Researcher: The target is a DUF1795 domain-containing protein from Enterobacteriaceae.

Target sequence: MNYITHEGTLTLPGCDGFVDETVNILKLPQHQASLVISRARLSEGLLPDVYLSRQIAKLKKDTRHFLSSEPVPVMLGDIPALELSCSFEKQNVKIYQQLLCTQQTPALLVLSFTRLAPLDEAATQWWQQVKASFASRQA

Starting binder sequence: GEPATRDDFIAMLLQHVLPPLETDDIRELVRFARRLLASGATREEFKRRPDELFRRFLERQRRQ

Folding the sequences together gives this model.
Amino acid sequence: MNYITHEGTLTLPGCDGFVDETVNILKLPQHQASLVISRARLSEGLLPDVYLSRQIAKLKKDTRHFLSSEPVPVMLGDIPALELSCSFEKQNVKIYQQLLCTQQTPALLVLSFTRLAPLDEAATQWWQQVKASFASRQA
Amino acid sequence: GEPATRDDFIAMLLQHVLPPLETDDIRELVRFARRLLASGATREEFKRRPDELFRRFLERQRRQ
Repeated sequence: MNYITHEGTLTLPGCDGFVDETVNILKLPQHQASLVISRARLSEGLLPDVYLSRQIAKLKKDTRHFLSSEPVPVMLGDIPALELSCSFEKQNVKIYQQLLCTQQTPALLVLSFTRLAPLDEAATQWWQQVKASFASRQA
Repeated sequence: GEPATRDDFIAMLLQHVLPPLETDDIRELVRFARRLLASGATREEFKRRPDELFRRFLERQRRQ
């Protein structure tokens, strides 16, 4: 099978499959933000709404002044996804986060866009462009 | 207690990989958390110990 990275492609001969434990962490100084891309294992019928609910429960338990919107349907490129906005305090730092989850076989693809300030109009437009840009990989 | 899982690791990332952290501090935090997960740490340890490390990073930054 082929495994594609930002730098290139590896062929993994004889592999029937793998579990991708990769996490991508991008610092975005132009937006005073970070972007974390992670993969949650798709096991035992795990769905994006269940996954988001579990993560929100952990964040609420572990942070102060946690607030969250309801998840709303959005598109990650052509892929249906759920997105919510949340805010919380960690060590007296106020955090604003857009959390997005979609199924991307064999895993749930999870995007977290994090800032120290609420999304302003420019950041909102930028984030919408990022989400619209997603293209599923083709053979 | 219950062992920490990958979902706990992802939750840790969501809470701690924040814009103020320097790249080397993020790398240290992620490396520490991965070792802790591999060692079979409980969920309680997996919450508390990365929080302690994160606090030290923020304290150092306040002095600057």

Modeller: Every structure and binding outcome discussed here is a computational prediction, not a measurement.

Researcher: With the starting binder as the template, what happens with glutamate in place of Gln15 and isoleucine in place of Pro19?

Modeller: Predicted binding is greatly reduced. Gln15, in the binder's first helix, hydrogen-bonds to target Asp62 and Lys90, while Pro19, in the following loop, rests against a patch including target Ala33 and Leu116. The mutant has no reliable placement. Glutamate might repel Asp62, but either change could be responsible.

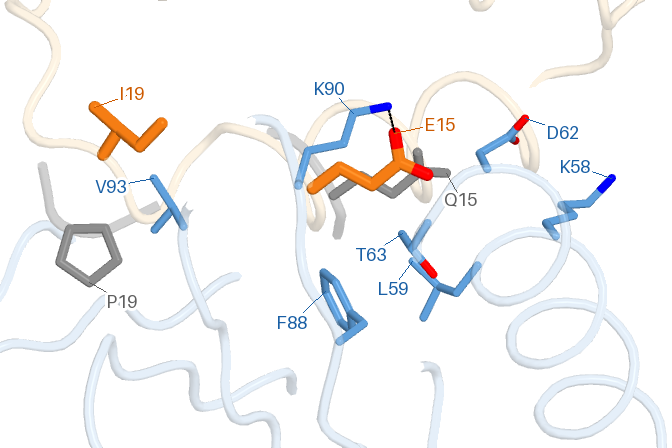
Glutamate in place of Gln15 and isoleucine in place of Pro19, with target Asp62 and Lys90; old side chains are gray, new ones orange and target residues blue. Each close-up shows one of several predicted models, with close polar atoms joined by dashes; the discussion ignores those that don't recur across predictions.

Researcher: What about glycine in place of Leu21, in the binder's loop?

Modeller: The modelled interaction gets much weaker, with no dependable pose. Leu21 hydrogen-bonds to target Lys27 through its backbone, which glycine could also do, so the leucine side chain may matter for the loop's shape.

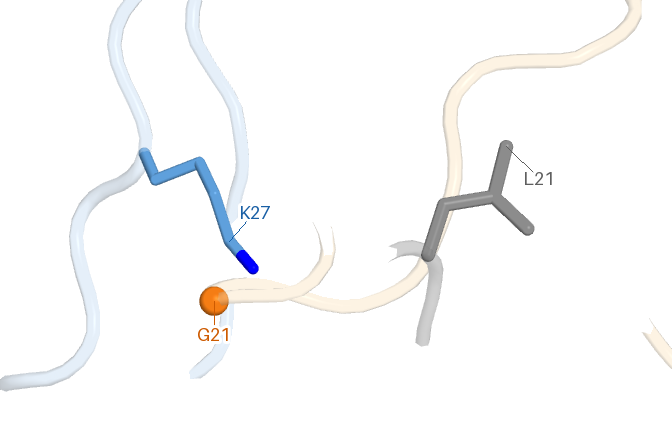
Glycine in place of Leu21, overlaid on the template's pose, with target Lys27.

Researcher: And a binder with glutamate in place of Ala11 and alanine in place of Lys47?

Modeller: It is far less likely to bind, by the model. Ala11 sits against target Lys58, and Lys47, in the third helix, against target Asp62. The mutant cannot be placed with confidence. Glutamate may be too large despite its complementary charge, though the two changes cannot be separated.

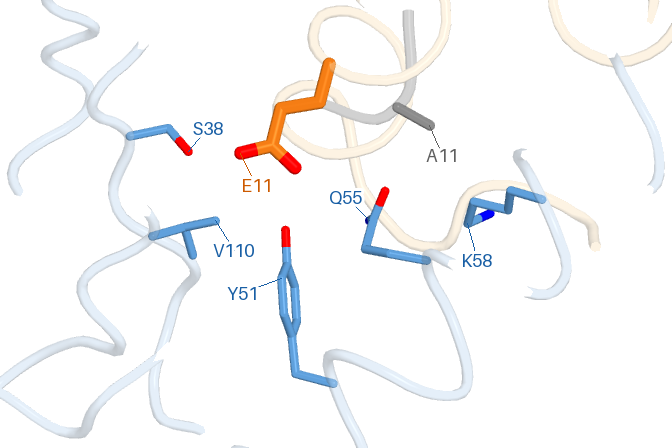
Glutamate in place of Ala11, overlaid on the template's pose, with target Tyr51, Gln55 and Lys58.

Researcher: What does serine in place of Thr23 do in the binder's second helix?

Modeller: Predicted binding is improved, and this mutant becomes the template. Serine keeps the hydroxyl and drops a methyl group. Both residues only graze target Lys27, so the contacts do not explain the gain.

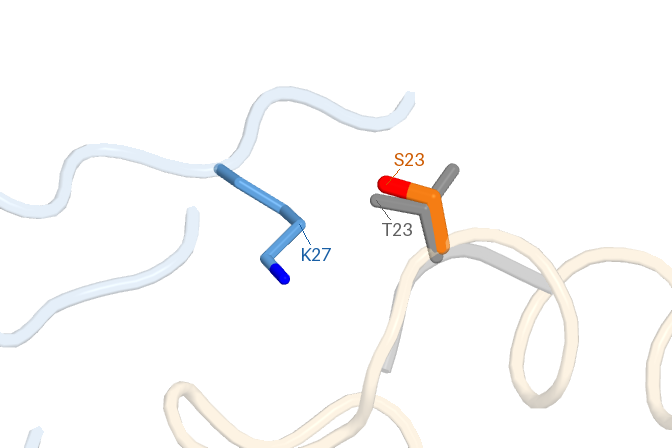
Serine in place of Thr23, with target Lys27.

Researcher: How does the binder fare with phenylalanine in place of Ala11?

Modeller: Predicted binding is sharply reduced. The ring reaches beyond target Lys58 to Tyr51, Arg54 and Gln55, but binder Asp7 loses its backbone hydrogen bond to Gln55. Binder Leu14 also leaves target Leu59 and Leu99 for Val36. The added bulk seems to unseat the helix.

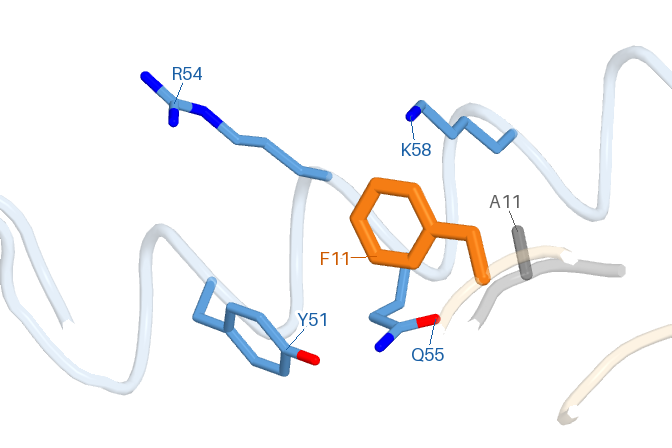
Phenylalanine in place of Ala11, with target Tyr51, Arg54, Gln55 and Lys58.

Researcher: And glutamine in place of His16, at the end of the binder's first helix?

Modeller: The modelled interaction becomes far weaker. His16 lies against target Lys90, and the mutant finds no convincing position. A flat ring may support the lysine's long side chain better than a flexible amide does.

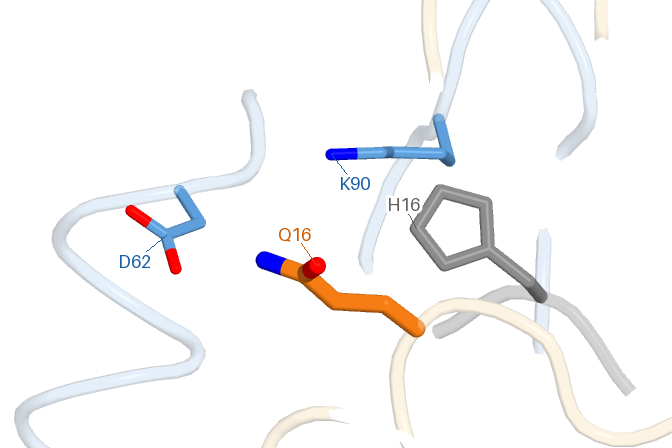
Glutamine in place of His16, overlaid on the template's pose, with target Asp62 and Lys90.

Researcher: Suppose the binder has proline in place of Leu14 and valine in place of Ile26.

Modeller: By the model, binding is much less likely, and the pose is uncertain. Leu14 touches target Leu59 and Leu99 and makes a backbone hydrogen bond to Gln97. Ile26, in the second helix, covers target Ile25 and Lys27. Proline could distort the first helix and valine has less reach, but neither effect is isolated.

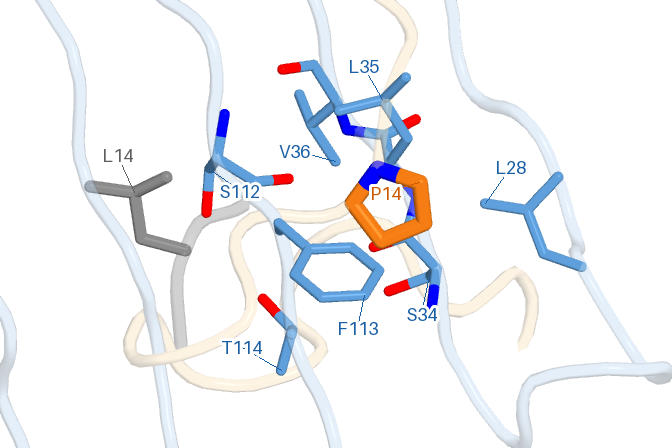
Proline in place of Leu14, overlaid on the template's pose, with target Ser34, Val36 and Ser112.

Researcher: What comes of threonine in place of Pro50, in the binder's third helix?

Modeller: The modelled interaction gets stronger, making this the new template. Neither residue touches the target consistently, yet binder Phe9, Ile10 and Leu13 gain packing against target Val23, Ala40 and Val36, respectively. Removing a proline from a helix may let the binder's fold present its first helix better.

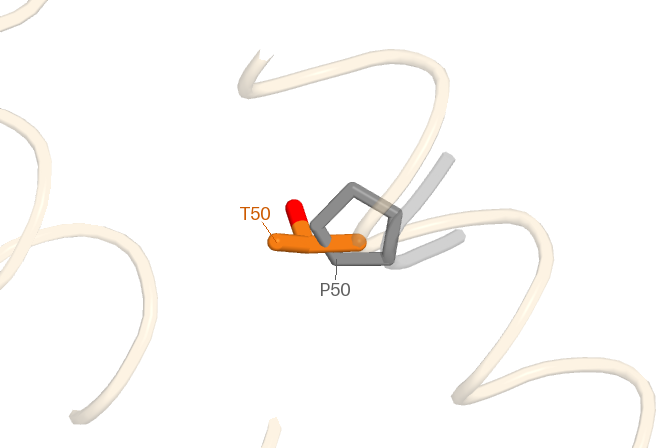
Threonine in place of Pro50, with no target residue near enough to draw.

Researcher: What about arginine in place of Asp7 with phenylalanine in place of Leu13, both in that first helix?

Modeller: Predicted binding is greatly reduced. The template's Asp7 backbone bonds to target Gln55, and its Leu13 fits against target Val23 and Val36. No trustworthy pose emerges for the mutant, so the charge reversal, the larger ring or both could be at fault.

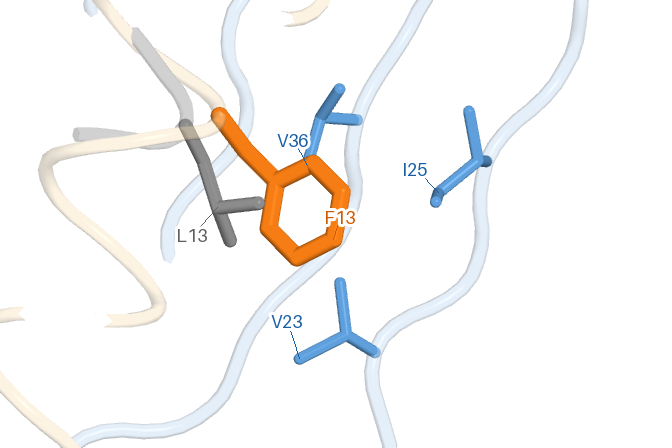
Phenylalanine in place of Leu13, with target Val23, Ile25 and Val36.

Researcher: Now that the template carries Thr50, what does phenylalanine in place of Ala11 do?

Modeller: The modelled interaction again gets much weaker. This time the ring meets target Leu59 and Asp62 as well as Lys58. Binder Asp7 again loses its bond to target Gln55, and binder Phe9 and Ile10 come off target Val23 and Ala40. Position 11 appears to need a small side chain.

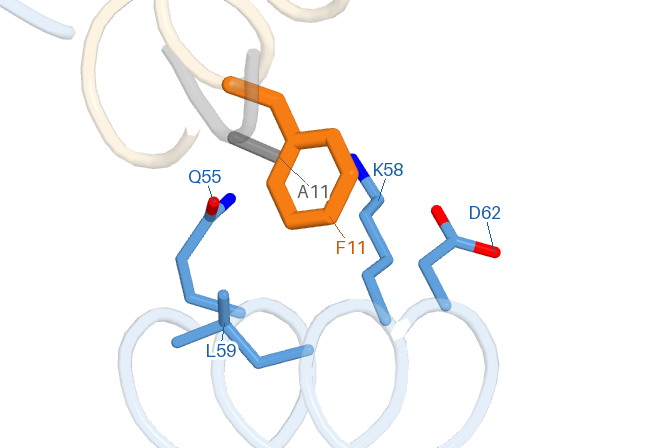
Phenylalanine in place of Ala11, with target Gln55, Lys58, Leu59 and Asp62.

Researcher: And a binder with glutamine in place of Leu14 and glutamate in place of Pro20?

Modeller: It is more likely to bind, by the model, and both changes enter the template. Gln14 keeps the backbone bond to target Gln97 but gives up packing on Leu59 and Leu99. In the loop, Glu20 leans on target Leu116 as proline does. Binder Gln15 and Pro19 lose packing on target Lys90 and Thr114, respectively. These contacts do not account for the gain, and neither change alone can be credited.

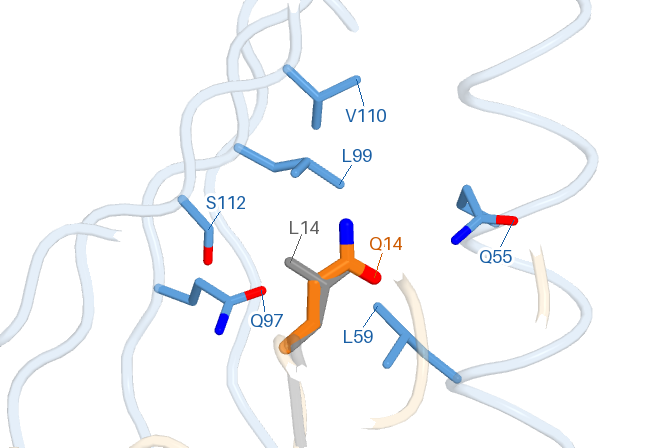
Glutamine in place of Leu14, with target Leu59, Gln97 and Leu99.

Researcher: How about proline in place of Leu18, in the binder's loop?

Modeller: Predicted binding is reduced. Leu18 nestles against hydrophobic target Val93, Ile95 and Leu116, whereas proline only brushes Ser34, Thr114 and Leu116, probably for lack of reach. Binder Gln15 regains packing on target Lys90, but binder Phe9, Val17 and Leu58 lose contacts.

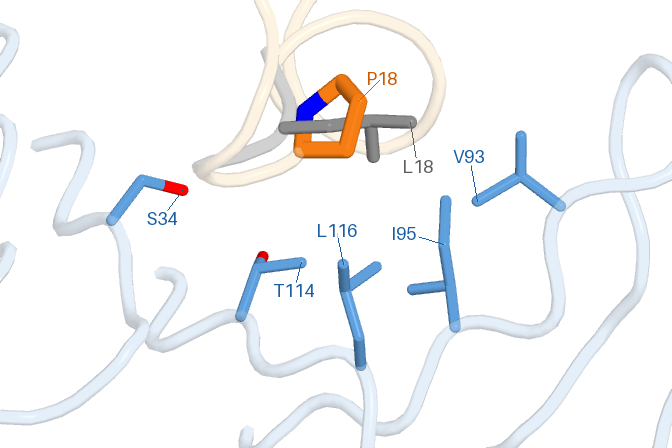
Proline in place of Leu18, with target Val93, Ile95 and Leu116.

Researcher: And valine in place of Ile10, in the binder's first helix?

Modeller: Predicted binding is essentially unchanged, so the template keeps isoleucine. The shorter valine holds target Ser38 but loses Ala40. Binder Arg6 gains packing on target Glu21 and hydrogen bonds to the backbone of Glu21 and Thr22, which may compensate.

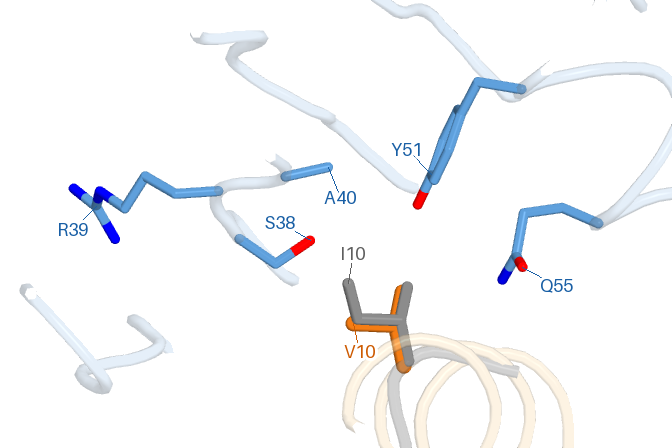
Valine in place of Ile10, with target Ser38 and Ala40.

Researcher: What happens to the binder with aspartate in place of Leu21?

Modeller: It becomes far less likely to bind, by the model, and has no settled pose. As with glycine, the template's backbone bond to target Lys27 offers no direct explanation. Both results suggest that a hydrophobic side chain here helps organize the loop.

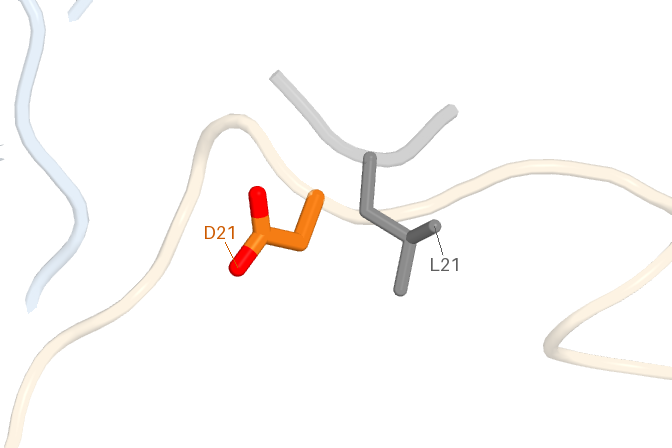
Aspartate in place of Leu21, overlaid on the template's pose, with no target residue near enough to draw.

Researcher: And alanine in place of Leu18, in the same loop?

Modeller: The modelled interaction gets much weaker. Alanine loses target Val93 and merely skims Ser34, Ile95, Thr114 and Leu116. Binder Arg6 and Pro19 pick up packing, but this apparently cannot replace leucine's reach into the hydrophobic patch.

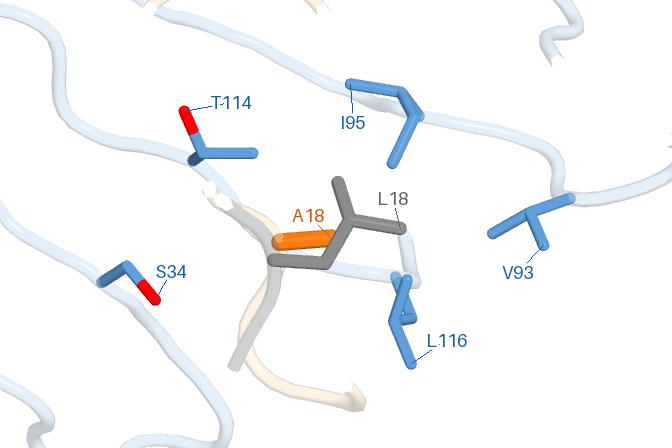
Alanine in place of Leu18, with target Val93, Ile95 and Leu116.

Researcher: What about histidine in place of Val17, its neighbour in the binder?

Modeller: Predicted binding is strongly reduced. Histidine retains valine's contacts with target Ile25 and Val36 and its backbone bond to Ser34, adding packing on Leu26 and Ser34. Other gains include a salt bridge from binder Asp7 to target Arg54. However, binder Phe9, Ile10 and Ile26 lose hydrophobic contacts, suggesting that the larger, more polar ring shifts the binder.

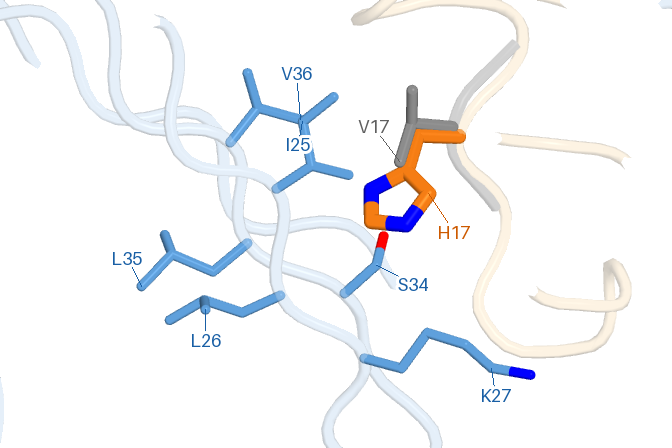
Histidine in place of Val17, with target Ile25, Leu26, Ser34 and Val36.

Researcher: How does the binder respond to arginine in place of Gln15?

Modeller: By the model, it is much less likely to bind. Gln15 hydrogen-bonds to target Asp62 and Lys90 and rests on Leu59 and Thr63. Arginine forms a salt bridge with Asp62 and touches Phe88, but brings positive charge near Lys90. A neutral amide, able to donate and accept hydrogen bonds, probably suits these opposite charges better.

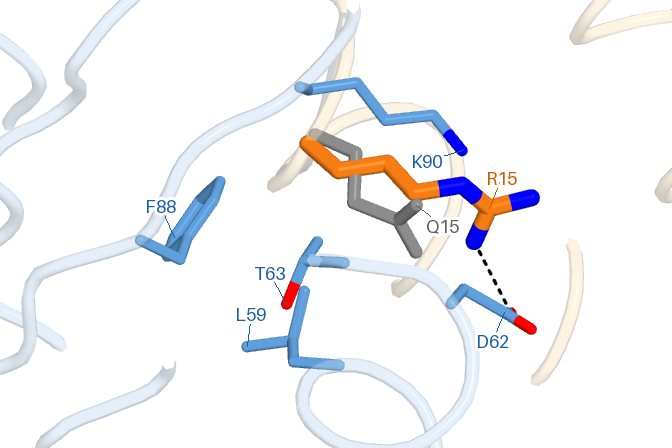
Arginine in place of Gln15, with target Asp62, Phe88 and Lys90.

Researcher: And glutamine in place of Arg43, in the binder's third helix?

Modeller: The modelled interaction stays about the same, and the template retains Arg43. Glutamine removes a positive charge near target Lys58 but makes no lasting contact itself, so that repulsion seems to cost little.

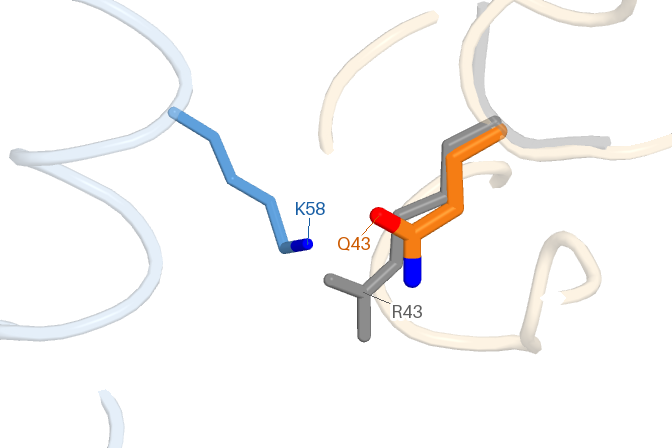
Glutamine in place of Arg43, with target Lys58.

Researcher: What does arginine in place of Lys47 do in that helix?

Modeller: Predicted binding is practically unchanged, and the change is not kept. Arginine still lies against target Asp62, adds a salt bridge to it and avoids lysine's closeness to target Lys90. The better charge pairing brings no evident benefit.

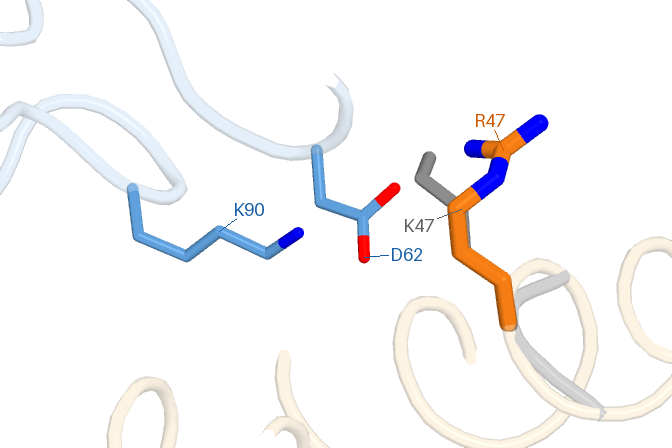
Arginine in place of Lys47, with target Asp62 and Lys90.

Researcher: Which design comes out best overall?

Modeller: The binder with glutamine in place of Leu14, glutamate in place of Pro20, serine in place of Thr23 and threonine in place of Pro50. Its predicted binding is greatly improved over the start, and its interface is modelled with confidence.

Final binder sequence: GEPATRDDFIAMLQQHVLPELESDDIRELVRFARRLLASGATREEFKRRTDELFRRFLERQRRQ

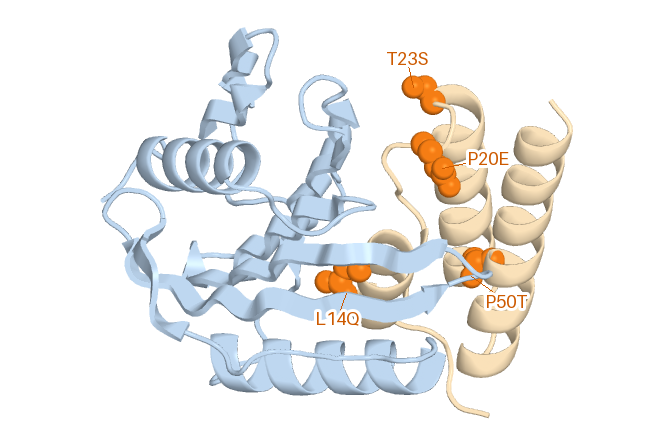
The whole final complex, with the target pale blue, the binder pale orange and side chains that differ from the start as orange spheres.

Researcher: What does this target want from a binder?

Modeller: The predictions favor an interface carried by the binder's first helix and the following loop. Hydrophobic Phe9, Ile10 and Leu13 cover target Val23, Val36 and Ala40, with valine tolerated at position 10. Binder position 11 does best small, position 15 as a neutral amide between target Asp62 and Lys90, and position 16 as histidine. Binder Arg6, Asp8 and Asp51 form salt bridges with target Glu21, Lys58 and Lys90, respectively, though no mutant tests them.

In the binder's loop, the predictions favor compact Val17 against target Ile25 and Val36, a full-sized Leu18 against target Val93, Ile95 and Leu116, and leucine at position 21. They also favor binder Ser23 and Thr50, which have little or no target contact, and Gln14 with Glu20 as a pair.

They argue against bulk at binder positions 11 and 17, charge at 15, and shrinking either loop leucine. Adjusting charge contacts at 43 or 47 makes little predicted difference, and extra contacts do not appear to help when they displace existing hydrophobic packing.